# A nanobody against an SRPBCC family protein

The nanobody covered a patch of loops, short strands and helix edges on its target, an SRPBCC family protein. On this surface, several glutamates surrounded an exposed phenylalanine and leucine.

Target sequence: MEFYRIVNLKSSEQDLQHELTLSNLEEFCTEIFNLNTPTETDVQIGGIWGEFTLRRNEIKGGIRFALVECPNALCWTITTGYPPNPDSIIIHLTINRKEKDEVFIEEINEFLDDIEVNLKKFLQQN

Starting nanobody: QVQLQESGGGLVQAGGSLRLSCAASGRTDDITIMGWFRQAPGKEREFVAAVNVGRGRTYNADSVKGRFTISRDNAKNTVSLQMNSLKPEDTAVYYCAAIDRSSSRPRQFQYWGQGTQVTVSS

Here is the predicted structure of the unmutated complex.
């Protein structure tokens, strides 16, 4: 299953990779929180789905975040847009399931809504 | 400059209930998360539960899901942990902790209470 948000804000791969770190995670994603001191690539987090190792990787266009131990293989990317919307940021979340219950889907949408609002605020202040 | 004070620890029989409270004082306006951790003898400290102060959303570790409930009171500077169906494995020192948005450090649990002992007897 796939979910996405489009943020109408101009950015670049380099800016996304520089600004979106595990050390400032709470600035753009308030539905999860750090349980220990982050490295550049890993942190223990708590959130609506429980505790996970959150892994950050730089990818073409931006950043990928993954819940390492998640049985649904939940991950999301934050990347630059492309034509017809090159001046946008795309938030893209995937899970390895074809169906999930309505409560889980609502939780995903709340999670993505949180990122959409707070990512825009965070990047506009920089 | 945030101080956290736990209360409500004690001795309880297995299957029983206990309610912990944590009061925050000092510069509390920038607290974003309040929560509970526990540490049993010989074990690493583990996450128990948390609440997002702004949104009110609560979070539970899998080991306590369905048995423990974190809540905020109306004052918003106090959180409680209702612990039901207690097991001997829940025996630990319980710590209140908080994340503060105003810190210049990487944001993580920065403020810690002194802890309150919970002992669950068989």
């Amino acid at each position: 299953m796939e979910f996405y948000r489009i943020v109408n804000l101009k950015s670049s791969e380099q800016d996304l990779q520089h600004e979106l770190t595990l050390s400032n995670l709470e600035e753009f994603c308030t539905e999860i929180f750090n349980l220990n001191t982050p490295t550049e690539t890993d942190v223990q987090i708590g959130g609506i789905w429980g505790e996970f190792t959150l892994r950050r990787n730089e990818i073409k266009g931006g950043i990928r975040f993954a819940l390492v131990e998640c049985p649904n293989a939940l991950c999301w990317t934050i990347t630059t847009g492309y034509p017809p919307n090159p001046d946008s940021i795309i938030i893209h979340l995937t899970i390895n399931r074809k169906e999930k219950d309505e409560v889980f889907i609502e939780e995903i949408n709340e999670f993505l809504d949180d990122i959409e609002v707070n990512l825009k605020k965070f990047l506009q202040q920089n | 400059q945030v101080q956290l004070q736990e209360s409500g620890g004690g001795l309880v029989q297995a299957g029983g209930s206990l309610r912990l409270s944590c009061a925050a004082s000092g510069r509390t306006d920038d607290i974003t998360i309040m929560g509970w951790f526990r540490q049993a003898p010989g074990k690493e400290r583990e996450f128990v539960a948390a609440v997002n102060v702004g949104r009110g959303r609560t979070y539970n570790a899998d080991s306590v899901k369905g048995r423990f409930t974190i809540s905020r009171d109306n004052a918003k500077n106090t959180v409680s942990l209702q612990m039901n169906s207690l097991k001997p494995e829940d025996t630990a020192v319980y710590y209140c902790a908080a994340i503060d948005r105003s810190s210049s450090r990487p944001r993580q649990f920065q403020y810690w209470g002194q802890g309150t002992q919970v002992t669950v007897s068989s």

All structures and changes in binding described here came from computation, not experiment. Numbering runs sequentially along each chain rather than following an antibody scheme. Each step mutated the best design so far, called the parent.

## Around the target's exposed phenylalanine

I33Y, in CDR1, scored level with the parent and was not kept. Isoleucine lay against target F33, and tyrosine preserved that contact while adding a hydrogen bond to the backbone of target T30. The extra bond brought no evident benefit.

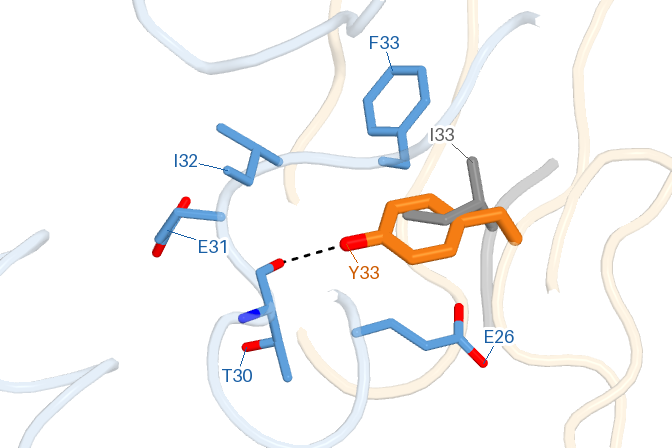
I33Y near target T30, I32 and F33, with the old side chain gray, the new one orange and target residues blue. Each close-up shows one of several predicted models, with close polar atoms joined by dashes; a bond that most other predictions lack is treated as absent in the text.

Y59A, in CDR2, was predicted to bind far more weakly. The tyrosine had hydrogen-bonded to target E31 and rested against E31, F33, G47 and I48. Alanine has neither the ring nor the hydroxyl for those jobs, and the mutant could not be placed reliably on the target.

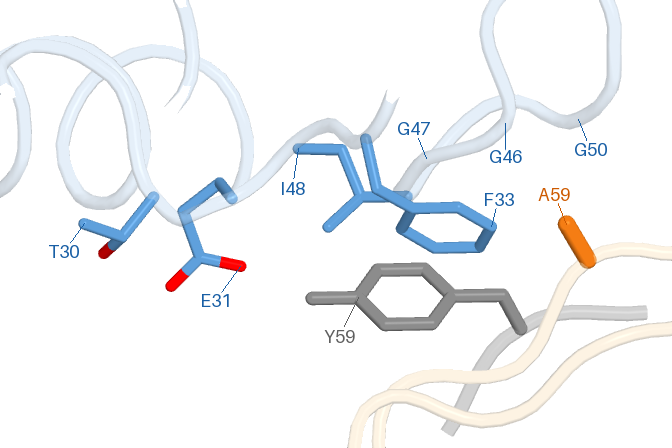
Y59A with target E31, F33, G47 and I48.

Y59H also scored far below the parent. Histidine offers a ring and can form hydrogen bonds, yet no dependable binding geometry emerged. It may be too short and polar to reach target E31 while covering F33 and I48.

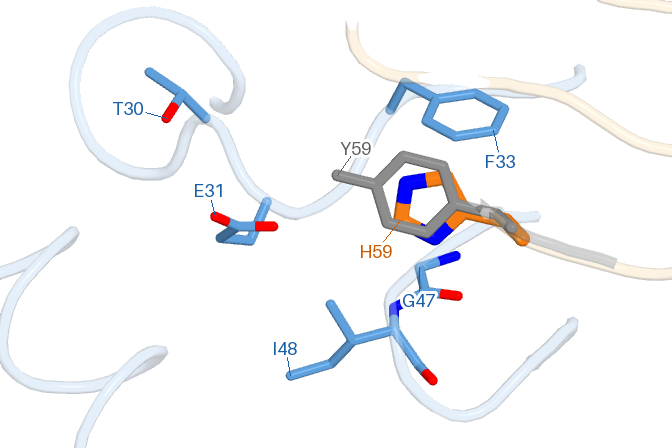
Y59H beside target E31, F33, G47 and I48.

With Y59R, the modelled interface deteriorated sharply. Arginine could in principle pair with target E31, but the complex was poorly defined, suggesting that a flexible cation cannot replace the ring's packing. The parent kept Y59.

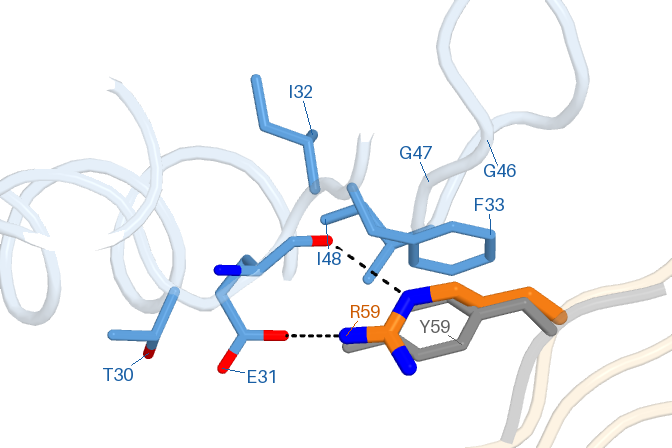
Y59R among target E31, F33, G47 and I48.

F109I, in CDR3, scored far below the parent. The binder's phenylalanine had met target F33 ring to ring, whereas the mutant had no trustworthy placement. Isoleucine is also hydrophobic, so shape or reach probably mattered.

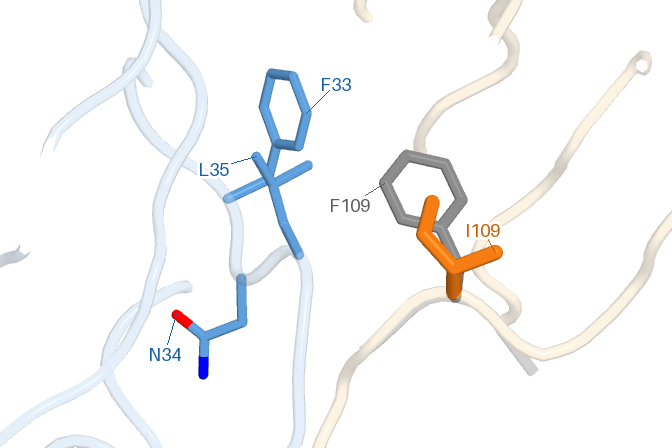
F109I facing target F33, N34 and L35.

I99F+F109L was predicted to bind much more weakly. In CDR3, I99 had only grazed target E26, F33 and N34, while F109 lay against F33. The new contacts were too uncertain to interpret, and the loss could not be assigned to either mutation alone.

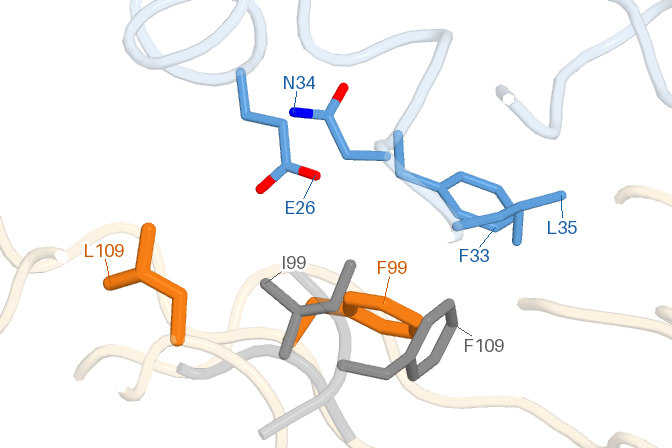
I99F+F109L with target E26, F33, N34 and L35.

## The CDR2 and CDR3 flanks

R57Y made the modelled interface deteriorate badly. This CDR2 arginine had formed salt bridges with target E31 and E110 and leaned on I48. Tyrosine cannot supply a positive charge, which may be why no convincing complex was found.

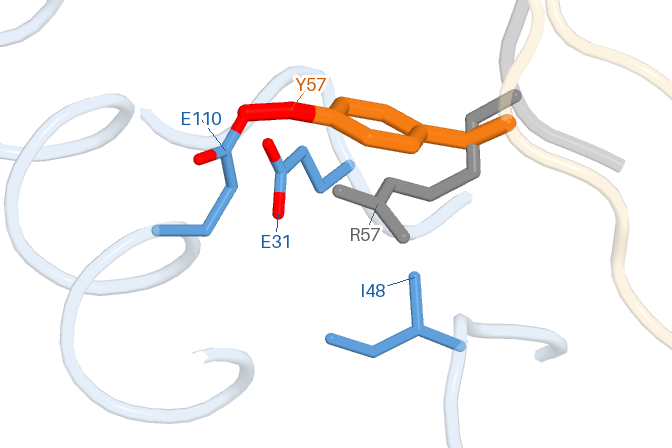
R57Y near target E31, I48 and E110.

R105L scored above the parent and was carried forward. The CDR3 arginine had made no lasting contact, whereas leucine settled against target S23 and N24. A compact nonpolar side chain apparently made better use of this edge, despite the acidic surface nearby.

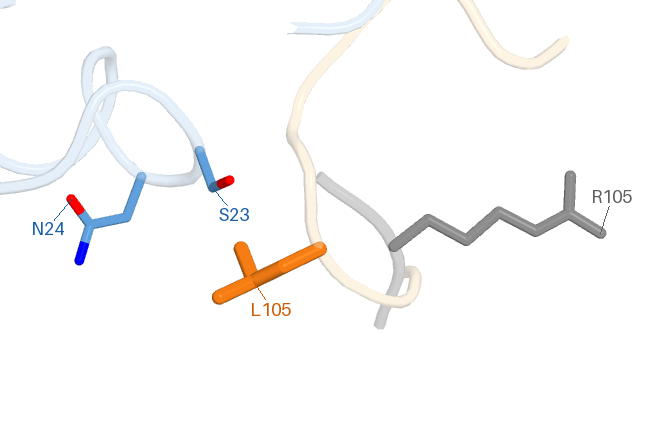
R105L beside target S23 and N24.

P106R, next door, was predicted to bind far more weakly than the new parent. Proline had fitted against target S23 and P38, and arginine instead formed a salt bridge with target E27. Meanwhile binder R107 lost its own bridge to E27 and its backbone hydrogen bond to target S23, and binder L105 left target N24. The new charge pair seemingly came at its neighbours' expense.

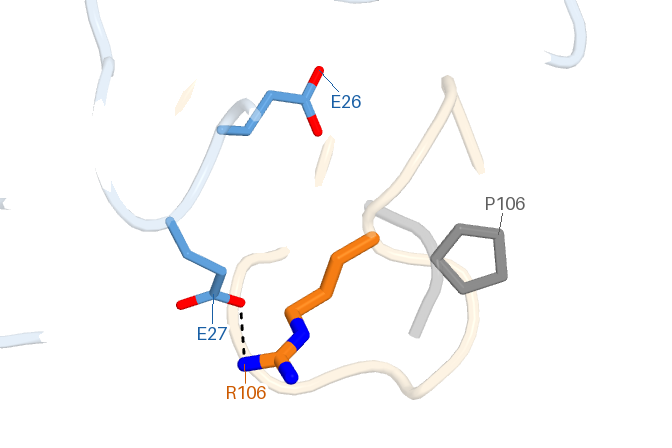
P106R with target E26 and E27, the old binder superimposed on the new pose.

## CDR2 and the loops opposite it

Y59L scored far below the parent. Leucine touched target G46 and G50, giving up tyrosine's hydrogen bond to E31 and its packing against F33, G47 and I48. Elsewhere, binder F37, R55 and R57 lost contacts with target L35, D114 and E31, respectively. New contacts from binder I99 to target F33 and binder R107 to target E26 evidently did not compensate.

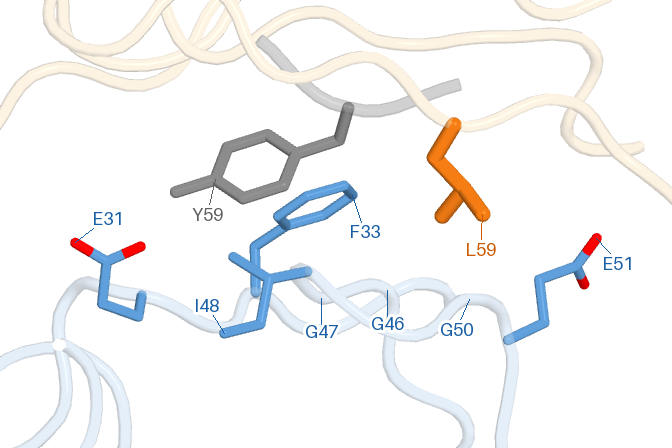
Y59L among target E31, F33, G46, I48 and G50.

After N52Y, the modelled interface deteriorated severely. The small CDR2 asparagine had hydrogen-bonded to the backbone of target T30. A bulky ring may not fit there, although the mutant's position was too uncertain to confirm this.

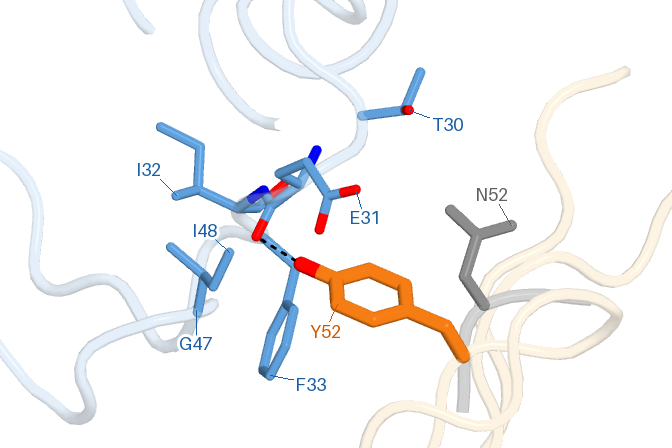
N52Y near target T30, E31 and F33.

R55K was predicted to bind more tightly and became the parent. Lysine kept arginine's salt bridges to target E31 and D114, gave up the packing against them, and added a hydrogen bond to target T30. Gaining that bond while preserving the charge plausibly explains the improvement.

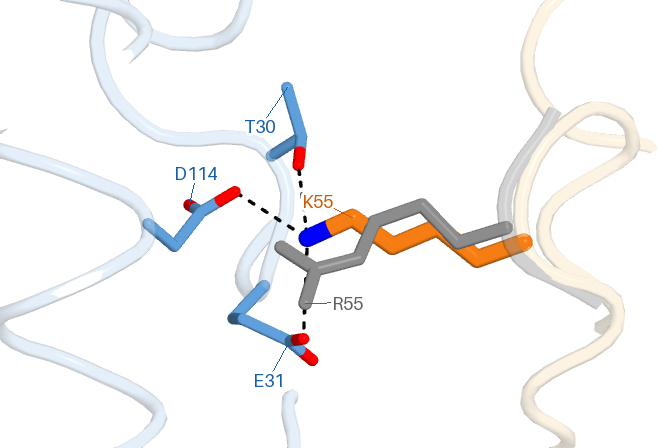
R55K with target T30, E31 and D114.

## Along CDR3

I99K scored far below the parent. Where isoleucine had made only glancing contact, lysine formed a salt bridge with target E26, packed against it and hydrogen-bonded to the backbone of target N34. Binder T32, however, lost its hydrogen bond to E26. That loss, or the cost of partly burying a charge, may have outweighed the gains, but the contacts alone do not explain so large a drop.

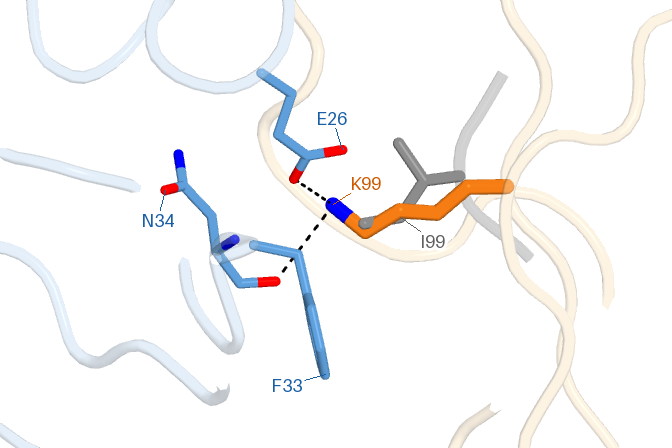
I99K beside target E26, F33 and N34.

P106H was predicted to bind much more weakly. Histidine touched target T37 in place of S23 and P38, and binder R107 gained contact with S23. Taken with P106R, this suggests that proline's compact, rigid ring helped hold CDR3 in a suitable shape.

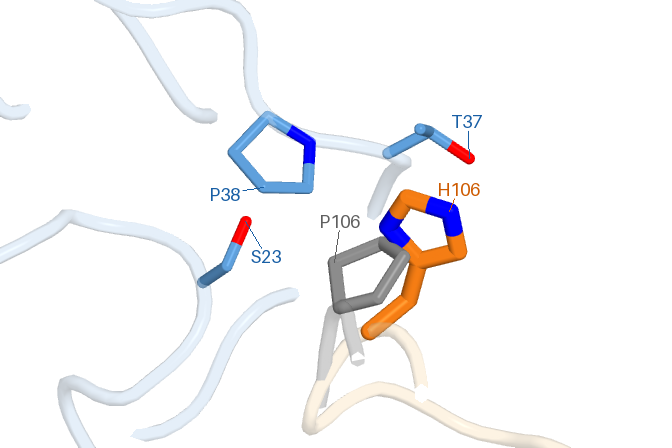
P106H near target S23, T37 and P38.

## CDR1 and CDR2 around target T30 and E31

Y59E caused the modelled interface to deteriorate greatly. Tyrosine's bond to target E31 and its packing against F33, G47 and I48 gave way to an unreliable fit. Besides removing the ring, glutamate would probably be repelled by E31.

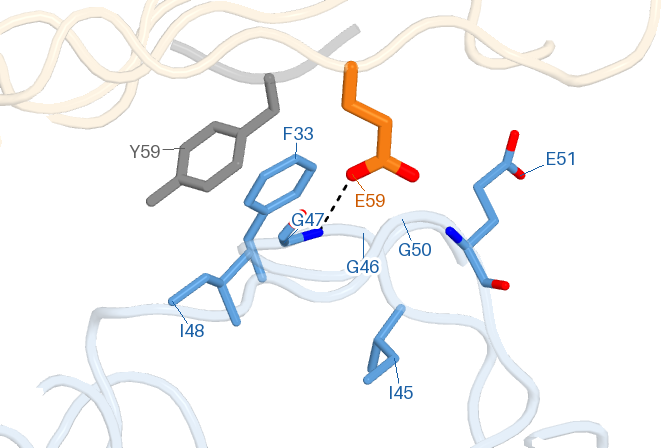
Y59E with target F33, G47, I48 and E51.

Y59I likewise scored far below the parent, with no credible binding arrangement. Isoleucine cannot hydrogen-bond to target E31 through its side chain or offer F33 a flat face. As with leucine, hydrophobicity alone seemed insufficient.

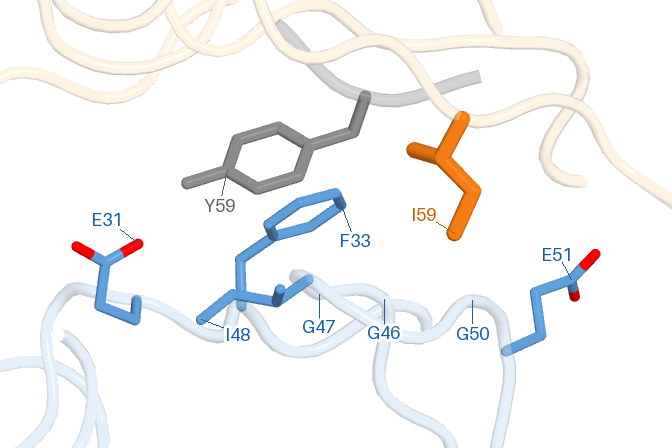
Y59I among target E31, F33, G47 and I48.

I33Y+K55H was predicted to bind more tightly, and both mutations were kept. Tyrosine retained the contact with target F33 and added hydrogen bonds to the backbone of target T30 and I32. Histidine gave up lysine's salt bridges to target E31 and D114 but bonded to both the side chain and backbone of T30. Binder R57 also stopped touching target I48.

The added backbone bonds may have outweighed the lost charge pairs. Still, I33Y alone had been neutral in an earlier parent and K55H was never tried alone, so the credit belongs to the pair.

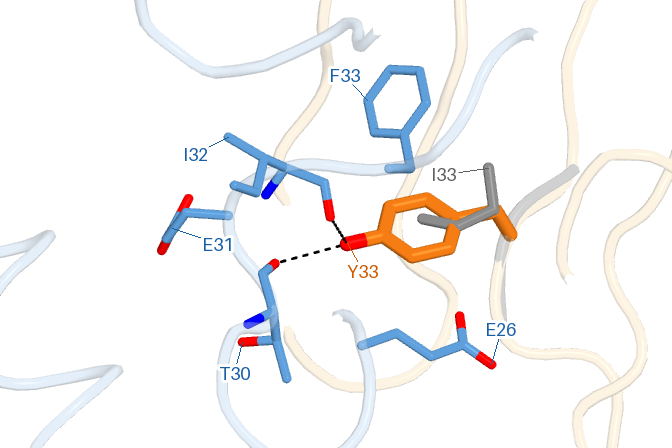
I33Y with target T30, E31, I32 and F33.

R57K left predicted binding essentially unchanged, so the parent kept arginine. Lysine reproduced the packing against target E31 and the salt bridges to E31 and E110, although binder N52 lost its bond to the backbone of target T30. Compared with R57Y, this points to positive charge as the main requirement here.

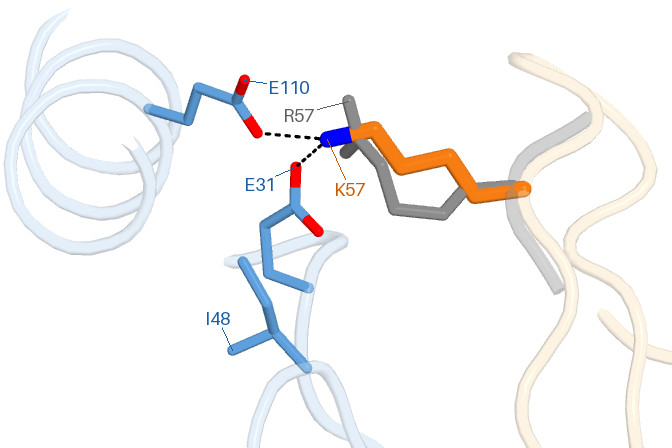
R57K near target E31, I48 and E110.

## The whole interface

The best design carried I33Y+R55H+R105L and scored far above the starting nanobody, with a confidently modelled interface.

Final sequence: QVQLQESGGGLVQAGGSLRLSCAASGRTDDITYMGWFRQAPGKEREFVAAVNVGHGRTYNADSVKGRFTISRDNAKNTVSLQMNSLKPEDTAVYYCAAIDRSSSLPRQFQYWGQGTQVTVSS

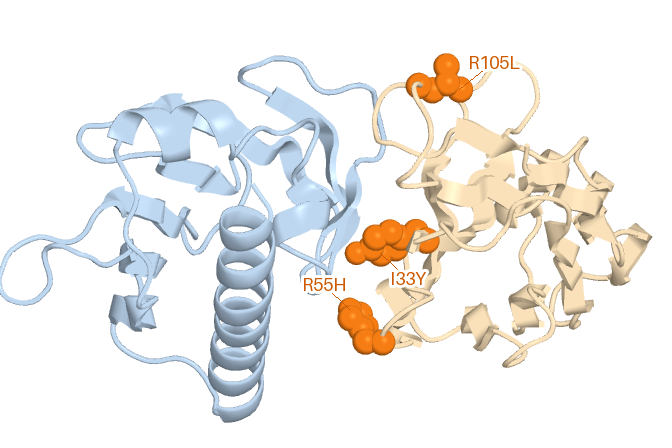
The final complex, with the target pale blue, the binder pale orange and side chains that differ from the start as orange spheres.

The predictions favored an aromatic, hydrophobic core over target F33 and L35, supplied by binder Y33, F37, F47, A50, Y59 and F109. Y59 combined ring packing with a hydrogen bond to target E31 and tolerated none of the replacements tried. Both designs lacking F109 also fared poorly.

Around that core, they favored a cation at binder position 57 for target E31 and E110, and hydrogen bonds to target T30 from binder N52 and the Y33/H55 pair. On the other flank, they preferred leucine to arginine at binder position 105, next to an intact P106. In the final model, binder R101 and R107 paired with target E27, while binder T32 and Q108 bonded to target E26 and T37, respectively.

They argued against a bulky ring at binder position 52, tyrosine at 57, and new cations at 99 or 106. Even on this acidic surface, an added salt bridge did not help predicted binding when neighbouring residues lost their bonds to the same glutamate.